The target is the head-to-tail stopper.

Target sequence: MNAADAIAAAWFVWPVSVQRHAGEGPYEPAFDPAVTVLGKITTKRKLVKAADGSEVISEARVSMHVNTLTIPVGSLVTFPPEFGGRTAVVLAEQRHDDGNGLTPNFYSIDLT

Starting binder sequence: SSLKERIEMRKFIRMIRALAKQISFEQVENWYNFFKPDAEGELLAPKQITLIALLKEEIDKRKAENQ

Here is the predicted structure of the unmutated complex.
């Protein structure tokens, strides 16, 4: 395990429950079964650019290991009790991988 | 905290100190700036708080060595 991976593992410590958006039904979206992902949680309100290019305000961001399986826009994320236990919707997602390790590599999602 | 938690935290501190010495000053600074909180009141776990402090410790140490 390299230094960057060890430092990242110490950072992504909060469990979140993720139900990945799996498609659209005629009346409601479909989701995969919930799985636990470890992340860093930030609850600062931010102006973010949604997938369609519009600007929206996120209430939270979760950063995760750079190799985290994509969590599509529209997925559901449930926070642990320390953060109120609420369920939020993914507004945007980004993968940050610079290939050299000078900055941390990570995967992040912006949430309602 | 329990004895187990204290032992695991000491192992963690030793590991992070060793790893921080192995990377460049630029990497330590970049990682520190990434991890430090953007705003007051962010909820951080003990390992997160400790990681930030250990990266800062290494930065200060290297700056003193370059004086």
């Amino acid at each position: 395990m390299n230094a960057a991976d060890a430092i990242a593992a110490a950072w992504f410590v909060w469990p979140v429950s993720v139900q990945r958006h799996a498609g659209e039904g005629p009346y409601e979206p479909a989701f995969d079964p919930a799985v636990t992902v470890l992340g860093k949680i930030t609850t600062k309100r931010k102006l973010v650019k949604a997938a369609d290019g519009s600007e929206v305000i996120s209430e939270a961001r979760v950063s995760m290991h750079v190799n985290t399986l994509t969590i599509p826009v529209g997925s559901l994320v449930t926070f642990p009790p320390e953060f109120g236990g609420r369920t939020a919707v993914v507004l945007a997602e980004q993968r940050h991988d610079d290939g050299n390790g000078l900055t941390p590599n990570f995967y992040s999602i912006d949430l309602t | 905290s329990s004895l187990k938690e204290r032992i695991e935290m000491r192992k963690f501190i030793r590991m992070i100190r060793a790893l921080a010495k192995q990377i460049s000053f630029e990497q330590v600074e970049n990682w520190y700036n990434f991890f430090k909180p953007d705003a007051e009141g962010e909820l951080l776990a003990p390992k997160q708080i400790t990681l930030i402090a250990l990266l800062k410790e290494e930065i200060d140490k290297r700056k003193a060595e370059n004086q």

All structures and binding effects described here are computed predictions, not laboratory measurements.

## Design 1

The change p.Leu55Thr alters a residue in binder helix 3 that has no steady target contact. With it, the binder is predicted to bind far less avidly, and the starting sequence remains the baseline. The variant cannot be placed reliably on the target. Contacts do not explain this, although a polar, β-branched threonine may weaken the helix or its packing.

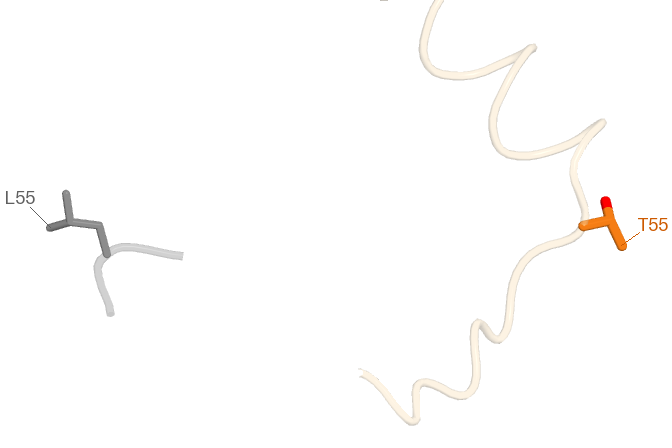
Binder p.Leu55Thr overlaid on the earlier pose, with the old side chain gray and the new one orange; target residues, otherwise blue, are too distant to appear. Each close-up shows one of several predicted models, with close polar atoms joined by dashes; only those that persist from model to model count as bonds in the text.

## Design 2

In helix 2, p.Phe35His replaces a ring that rests against target Ile7 and Trp11. The prediction amounts to a neutral change, so the baseline stands. His35 loses the Ile7 contact but still lies against Trp11 and now hydrogen-bonds to it, plausibly offsetting the lost nonpolar packing.

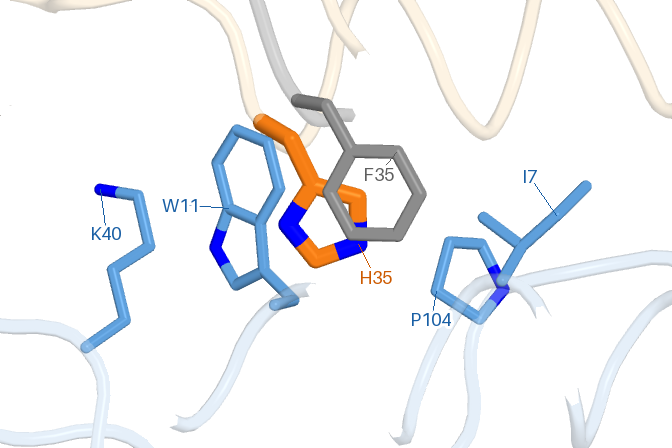
Binder p.Phe35His with target Ile7, Trp11, Lys40 and Pro104.

## Design 3

The helix 2 change p.Gln27Leu removes an amide that hydrogen-bonds to the backbone of target Gly101 and contacts target Leu102. This variant's predicted binding far outperforms the baseline, and it becomes the new baseline.

Leu27 gives up the hydrogen bond and covers target Leu102 and Thr103. Elsewhere, binder Ile23 gains target Ala3 and binder Trp31 gains target Trp11, while some other contacts lapse. The benefit may come from this broader repacking, and so may depend on the neighboring side chains.

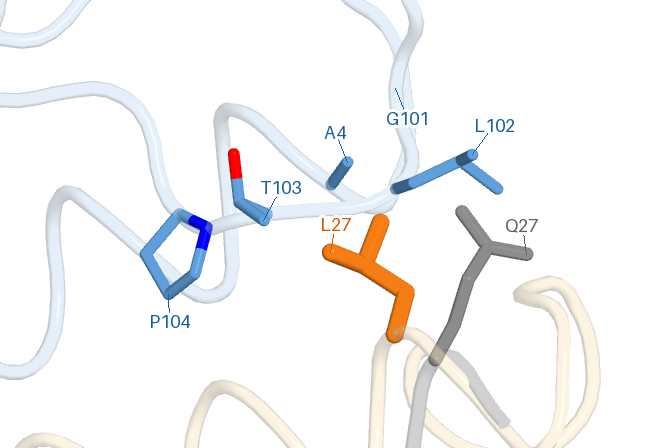
Binder p.Gln27Leu with target Ala4 and Gly101 to Pro104.

## Design 4

This design combines p.Ala18Lys, p.Trp31Tyr and p.Leu43Lys. Ala18 in helix 1 has no steady target partner, Trp31 in helix 2 contacts target Ala8, Trp11 and Pro104, and loop residue Leu43 meets target Glu82 and Phe83. After these changes, the binder is expected to hold the target more loosely than the baseline, which is kept.

Lys18 stays off the target, Tyr31 trades Trp11 for target Ala4 and Ile7, and Lys43 keeps both partners. A charge beside the nonpolar Phe83 ring may be costly, but this design cannot separate the three effects.

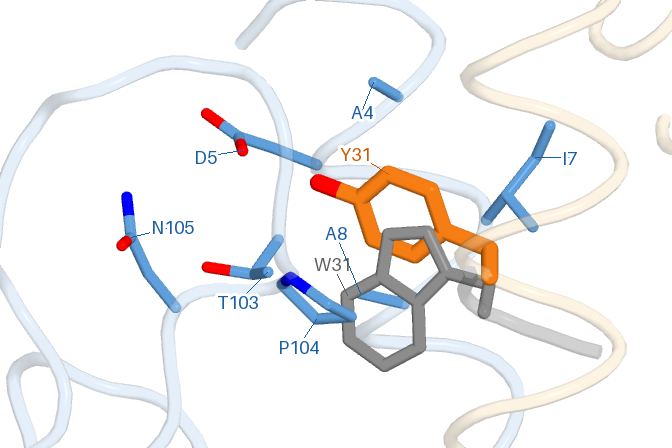
Binder p.Trp31Tyr with target residues including Ala4, Ile7, Ala8 and Pro104.

## Design 5

The change p.Phe35Thr removes a helix 2 ring that now touches target Trp11, Lys40 and Phe106. Against the target, this form is predicted to perform worse than the baseline and is set aside. Thr35 retains only Trp11, to which it hydrogen-bonds. Since histidine makes such a bond without penalty, the likely deficit is the reach and flat surface of a ring.

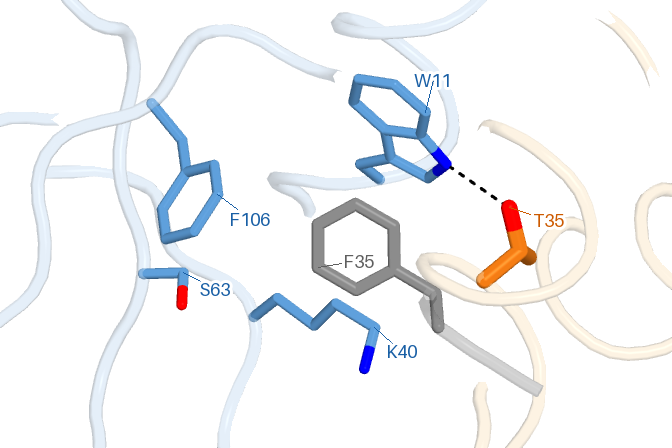
Binder p.Phe35Thr with target Trp11, Lys40, Ser63 and Phe106.

## Design 6

Here p.Glu42Asp in the loop joins p.Leu51Ala and p.Leu55Glu in helix 3. Glu42 lies against target Thr42, Leu51 against target Ala10 and Trp11, and Leu55 against target Ile7. With these changes, the modelled binder binds far less avidly, and none is kept.

Asp42 forms a salt bridge with target Lys40, but Ala51 and Glu55 make no steady contact, and binder Phe12 and Leu19 lose contacts with the target's N-terminal helix. The loss of nonpolar cover there probably outweighs the new ion pair.

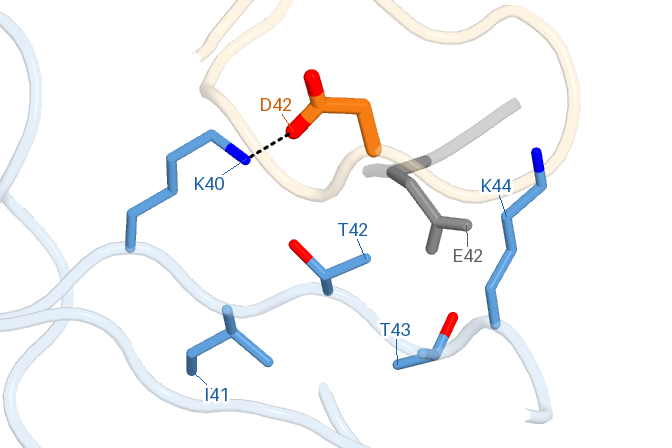
Binder p.Glu42Asp with target Lys40 to Lys44.

## Design 7

The changes are p.Glu26Met, p.Asp38Gly and p.Leu51Phe. In helix 2, Glu26 grazes target Leu102 and Asp38 grazes target Lys40 and Thr42, while Leu51 in helix 3 sits on target Ala10 and Trp11. The computed result is a large setback, leaving the baseline in place.

No reliable bound arrangement emerges, so new contacts cannot be assigned. Glycine could loosen helix 2, or phenylalanine could crowd the interface.

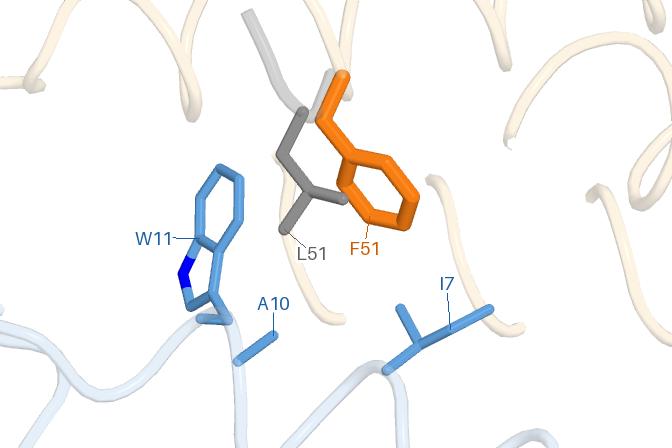
Binder p.Leu51Phe with target Ile7, Ala10 and Trp11.

## Design 8

The change p.Leu55Thr recurs in a baseline where Leu55 contacts target Ile7. The variant's predicted binding falls far below that of the baseline, and it is dropped. Again the complex cannot be modelled with confidence. A penalty both with and without a steady target contact suggests that Leu55 also supports the binder's own fold.

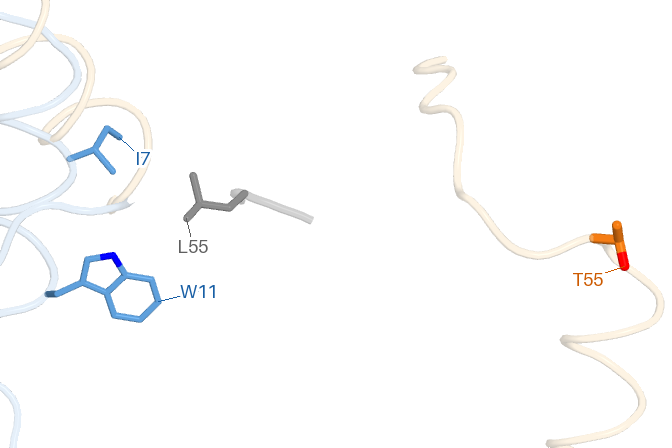
Binder p.Leu55Thr overlaid on the earlier pose, with target Ile7 and Trp11.

## Design 9

This design combines p.Ala18Lys, the reversion p.Leu27Gln and p.Trp31Tyr. Ala18 lacks a steady partner, Leu27 touches target Leu102 and Thr103, and Trp31 touches target Ala8, Trp11 and Pro104. After these changes, the binder is predicted to hold the target more tightly than the baseline, and all three are carried forward.

Lys18 remains uninvolved at the interface, and Gln27 regains its hydrogen bond to the backbone of target Gly101. Tyr31 contacts target Ala4, Thr103 and Pro104 and hydrogen-bonds to the backbone at Gly101 and Thr103. Those tyrosine bonds are absent in design 4, which has binder Leu27 and Lys43. Gln27 and Tyr31, one helical turn apart, may therefore cooperate in satisfying the target loop's backbone.

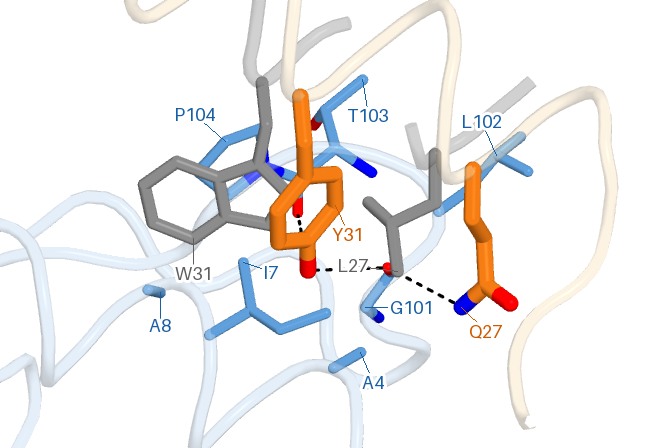
Binder p.Trp31Tyr and p.Leu27Gln with target Ala4, Ile7, Ala8 and Gly101 to Pro104.

## Design 10

Next come p.Tyr31Phe, p.Phe35Leu and p.Leu55Thr. Tyr31 bonds to target Gly101 and Thr103, Phe35 contacts target Ala8, Trp11 and Pro104, and Leu55 only brushes target Ile7. With this set, the binder is expected to bind far less avidly, so the baseline holds.

Phe31 still packs but lacks the hydroxyl for hydrogen bonding, Leu35 loses Ala8, and Thr55 has no steady contact. Each could contribute, and p.Leu55Thr is already costly alone in earlier backgrounds.

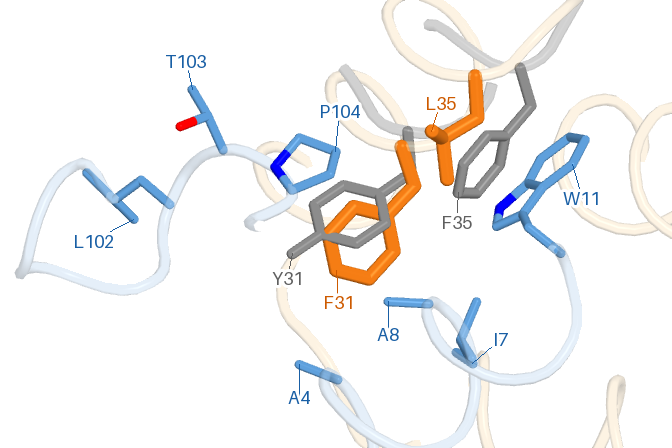
Binder p.Tyr31Phe and p.Phe35Leu with target residues including Ala4, Ile7, Trp11 and Pro104.

## Design 11

In helix 1, p.Phe12Tyr adds a hydroxyl to a ring resting on target Ala10. The model scores this as an improvement, and the variant becomes the baseline.

Tyr12 itself only skims Ala10, so its own contacts do not explain the gain. The effect may be indirect: binder Tyr31 adds packing against target Ile7 and Gly101, and binder Glu42 gains a hydrogen bond to the backbone of target Thr43.

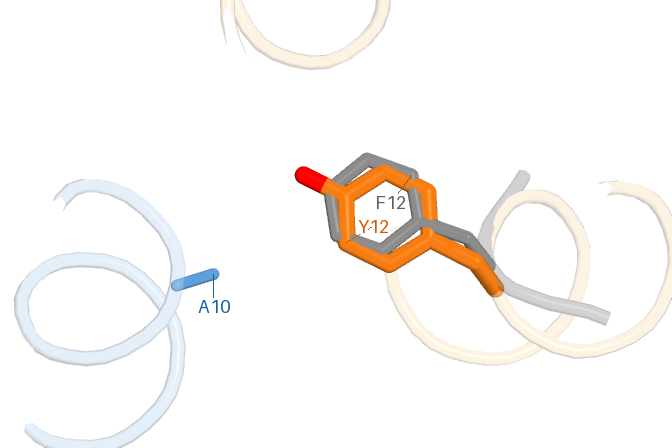
Binder p.Phe12Tyr with target Ala10.

## Design 12

The loop change p.Leu43Lys accompanies p.Lys47Ser and p.Leu55Thr in helix 3. Leu43 contacts target Glu82 and Phe83, Lys47 has no steady partner, and Leu55 lightly touches target Ile7. In summary, the prediction is a setback, and the baseline is unchanged.

Lys43 keeps both partners, Ser47 just reaches target Val13, and Thr55 makes no steady contact. Target Lys40 switches its salt bridge from binder Asp38 to binder Glu42. Replacing two leucines with polar residues is a plausible cause, though no change is isolated here.

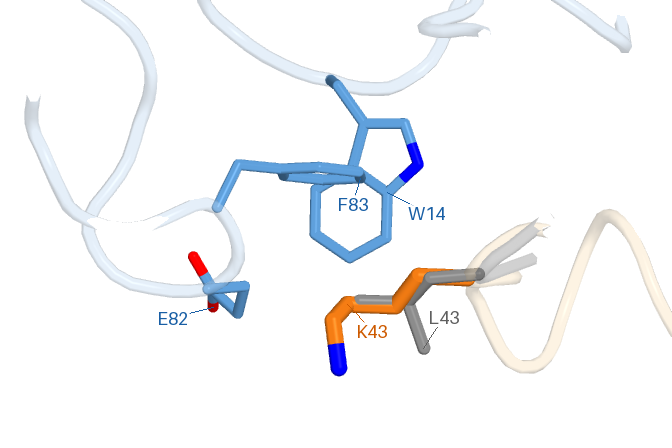
Binder p.Leu43Lys with target Trp14, Glu82 and Phe83.

## Design 13

In helix 2, p.Asn30Ile replaces an amide that hydrogen-bonds to the backbone of target Leu102 and touches target Thr103. The variant's modelled binding greatly underperforms the baseline, and it is discarded.

Ile30 lies against both residues, but its side chain cannot hydrogen-bond, and binder Tyr31 also loses its bonds to target Gly101 and Thr103. Asn30 appears to anchor a polar network that nonpolar contact cannot replace.

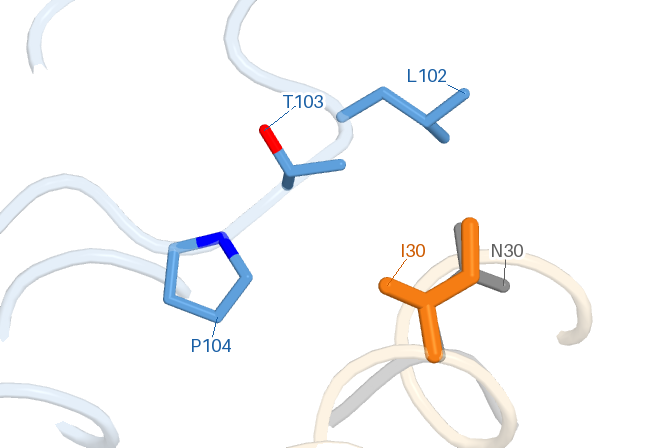
Binder p.Asn30Ile with target Leu102, Thr103 and Pro104.

## Design 14

This design combines p.Tyr12Phe, p.Val28Leu and p.Tyr31Phe. Tyr12 grazes target Ala10, Val28 in helix 2 has no steady partner, and Tyr31 spans the target's N-terminal helix and Gly101 to Pro104 loop. After these changes, the binder's predicted hold is looser than that of the baseline, which is retained.

Phe12 settles back onto Ala10, and Leu28 stays off the target. Phe31 preserves most packing but loses the backbone hydrogen bonds, and binder Glu42 loses its bonds to target Thr43. Either missing hydroxyl may matter, since p.Tyr12Phe reverses an earlier gain, and Leu28 cannot be ruled out.

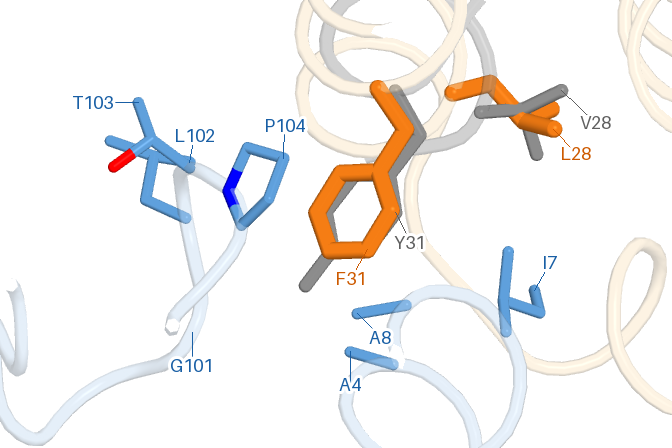
Binder p.Tyr31Phe and p.Val28Leu with target Ala4, Ile7, Ala8 and Gly101 to Pro104.

## Design 15

Now p.Leu43Lys is made alone, at the loop position contacting target Glu82 and Phe83. Against the target, this form is computed to perform far worse than the baseline and is not adopted.

Lys43 touches only Phe83 and forms no salt bridge with Glu82. Hydrogen bonds from binder Glu42 to target Thr43 and from binder Tyr31 to target Thr103 also disappear. Despite the nearby acid, this site seems to prefer a nonpolar side chain.

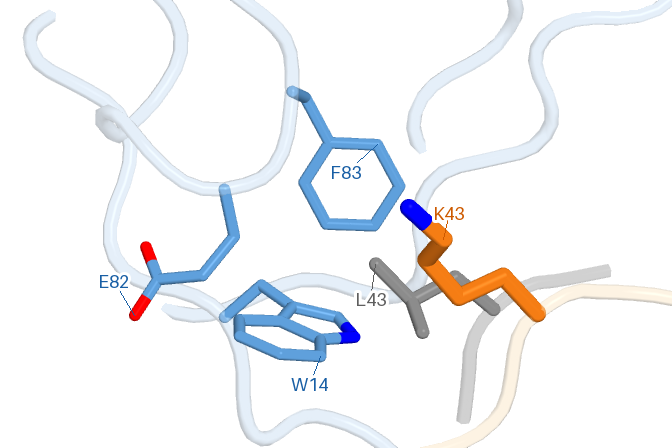
Binder p.Leu43Lys beside target Trp14, Glu82 and Phe83.

## Design 16

The changes are p.Glu26Tyr in helix 2 and p.Leu51Val and p.Leu55Val in helix 3. Glu26 contacts target Leu102, Leu51 contacts target Ala10 and Trp11, and Leu55 brushes target Ile7. With all three, the binder is predicted to bind far less avidly, and the baseline stays.

Tyr26 and Val51 keep the same partners and Val55 meets Trp11, but binder Asp38 loses its salt bridge to target Lys40. Two short, β-branched valines may weaken or reposition helix 3, although Tyr26 could also contribute.

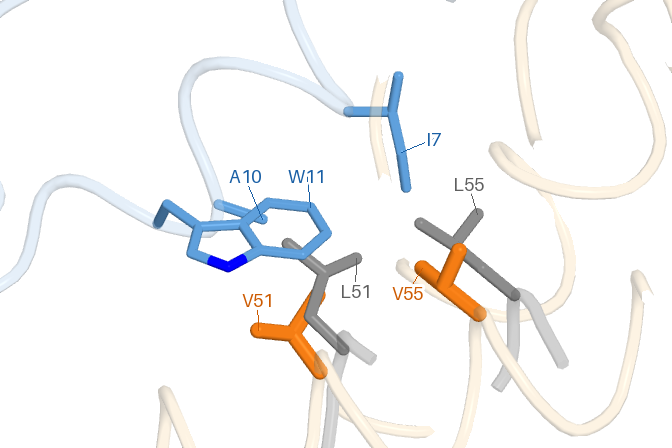
Binder p.Leu51Val and p.Leu55Val with target Ile7, Ala10 and Trp11.

## Design 17

The change p.Leu51Ile substitutes an isomer for the helix 3 leucine on target Ala10 and Trp11. The predicted outcome is a large setback, and Leu51 is retained.

Ile51 has the same partners, so its own contacts do not explain the loss. Farther away, binder Ile23 loses target Ile7, and binder Tyr31 loses its bond to target Thr103. Branching nearer the backbone may shift how the helices sit on the target.

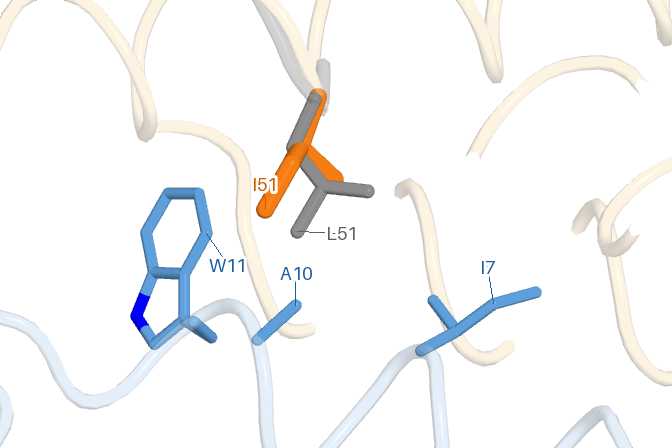
Binder p.Leu51Ile with target Ile7, Ala10 and Trp11.

## Final design and target preferences

Design 11 is the best overall, with a confidently modelled interface and far better predicted binding than the start. It carries p.Phe12Tyr, p.Ala18Lys and p.Trp31Tyr, with position 27 restored to glutamine.

Final binder sequence: SSLKERIEMRKYIRMIRKLAKQISFEQVENYYNFFKPDAEGELLAPKQITLIALLKEEIDKRKAENQ

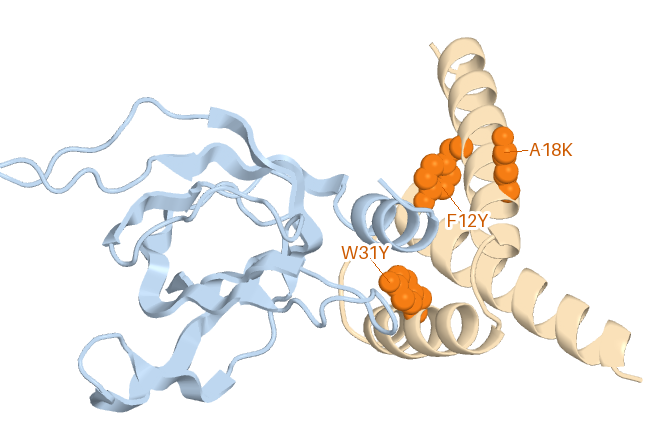
The final complex, with the target pale blue, the binder pale orange and side chains that differ from the start as orange spheres.

The predictions favor nonpolar cover for the target's N-terminal helix, from Ala3 to Trp11, supplied by binder Leu19, Ile23, Phe35, Leu44, Leu51 and Ile52. Position 35 does best with a ring, either phenylalanine or histidine, and position 51 with leucine. At the target's Gly101 to Pro104 loop, they favor backbone hydrogen bonding by binder Gln27, Asn30 and Tyr31 together, although leucine is preferred at 27 when 31 is tryptophan.

In the model, binder Phe34 also covers target Pro104 and Phe106, binder Asp38 pairs with target Lys40, and binder Glu42 and Gln48 hydrogen-bond to target Thr43 and Trp14, respectively. Binder Leu43 is favored against target Phe83, and binder Tyr12 and Leu55 are favored despite little direct contact.

The predictions argue against isoleucine at binder position 30, threonine at 35, lysine at 43, and small, polar or β-branched replacements for the leucines at 51 and 55.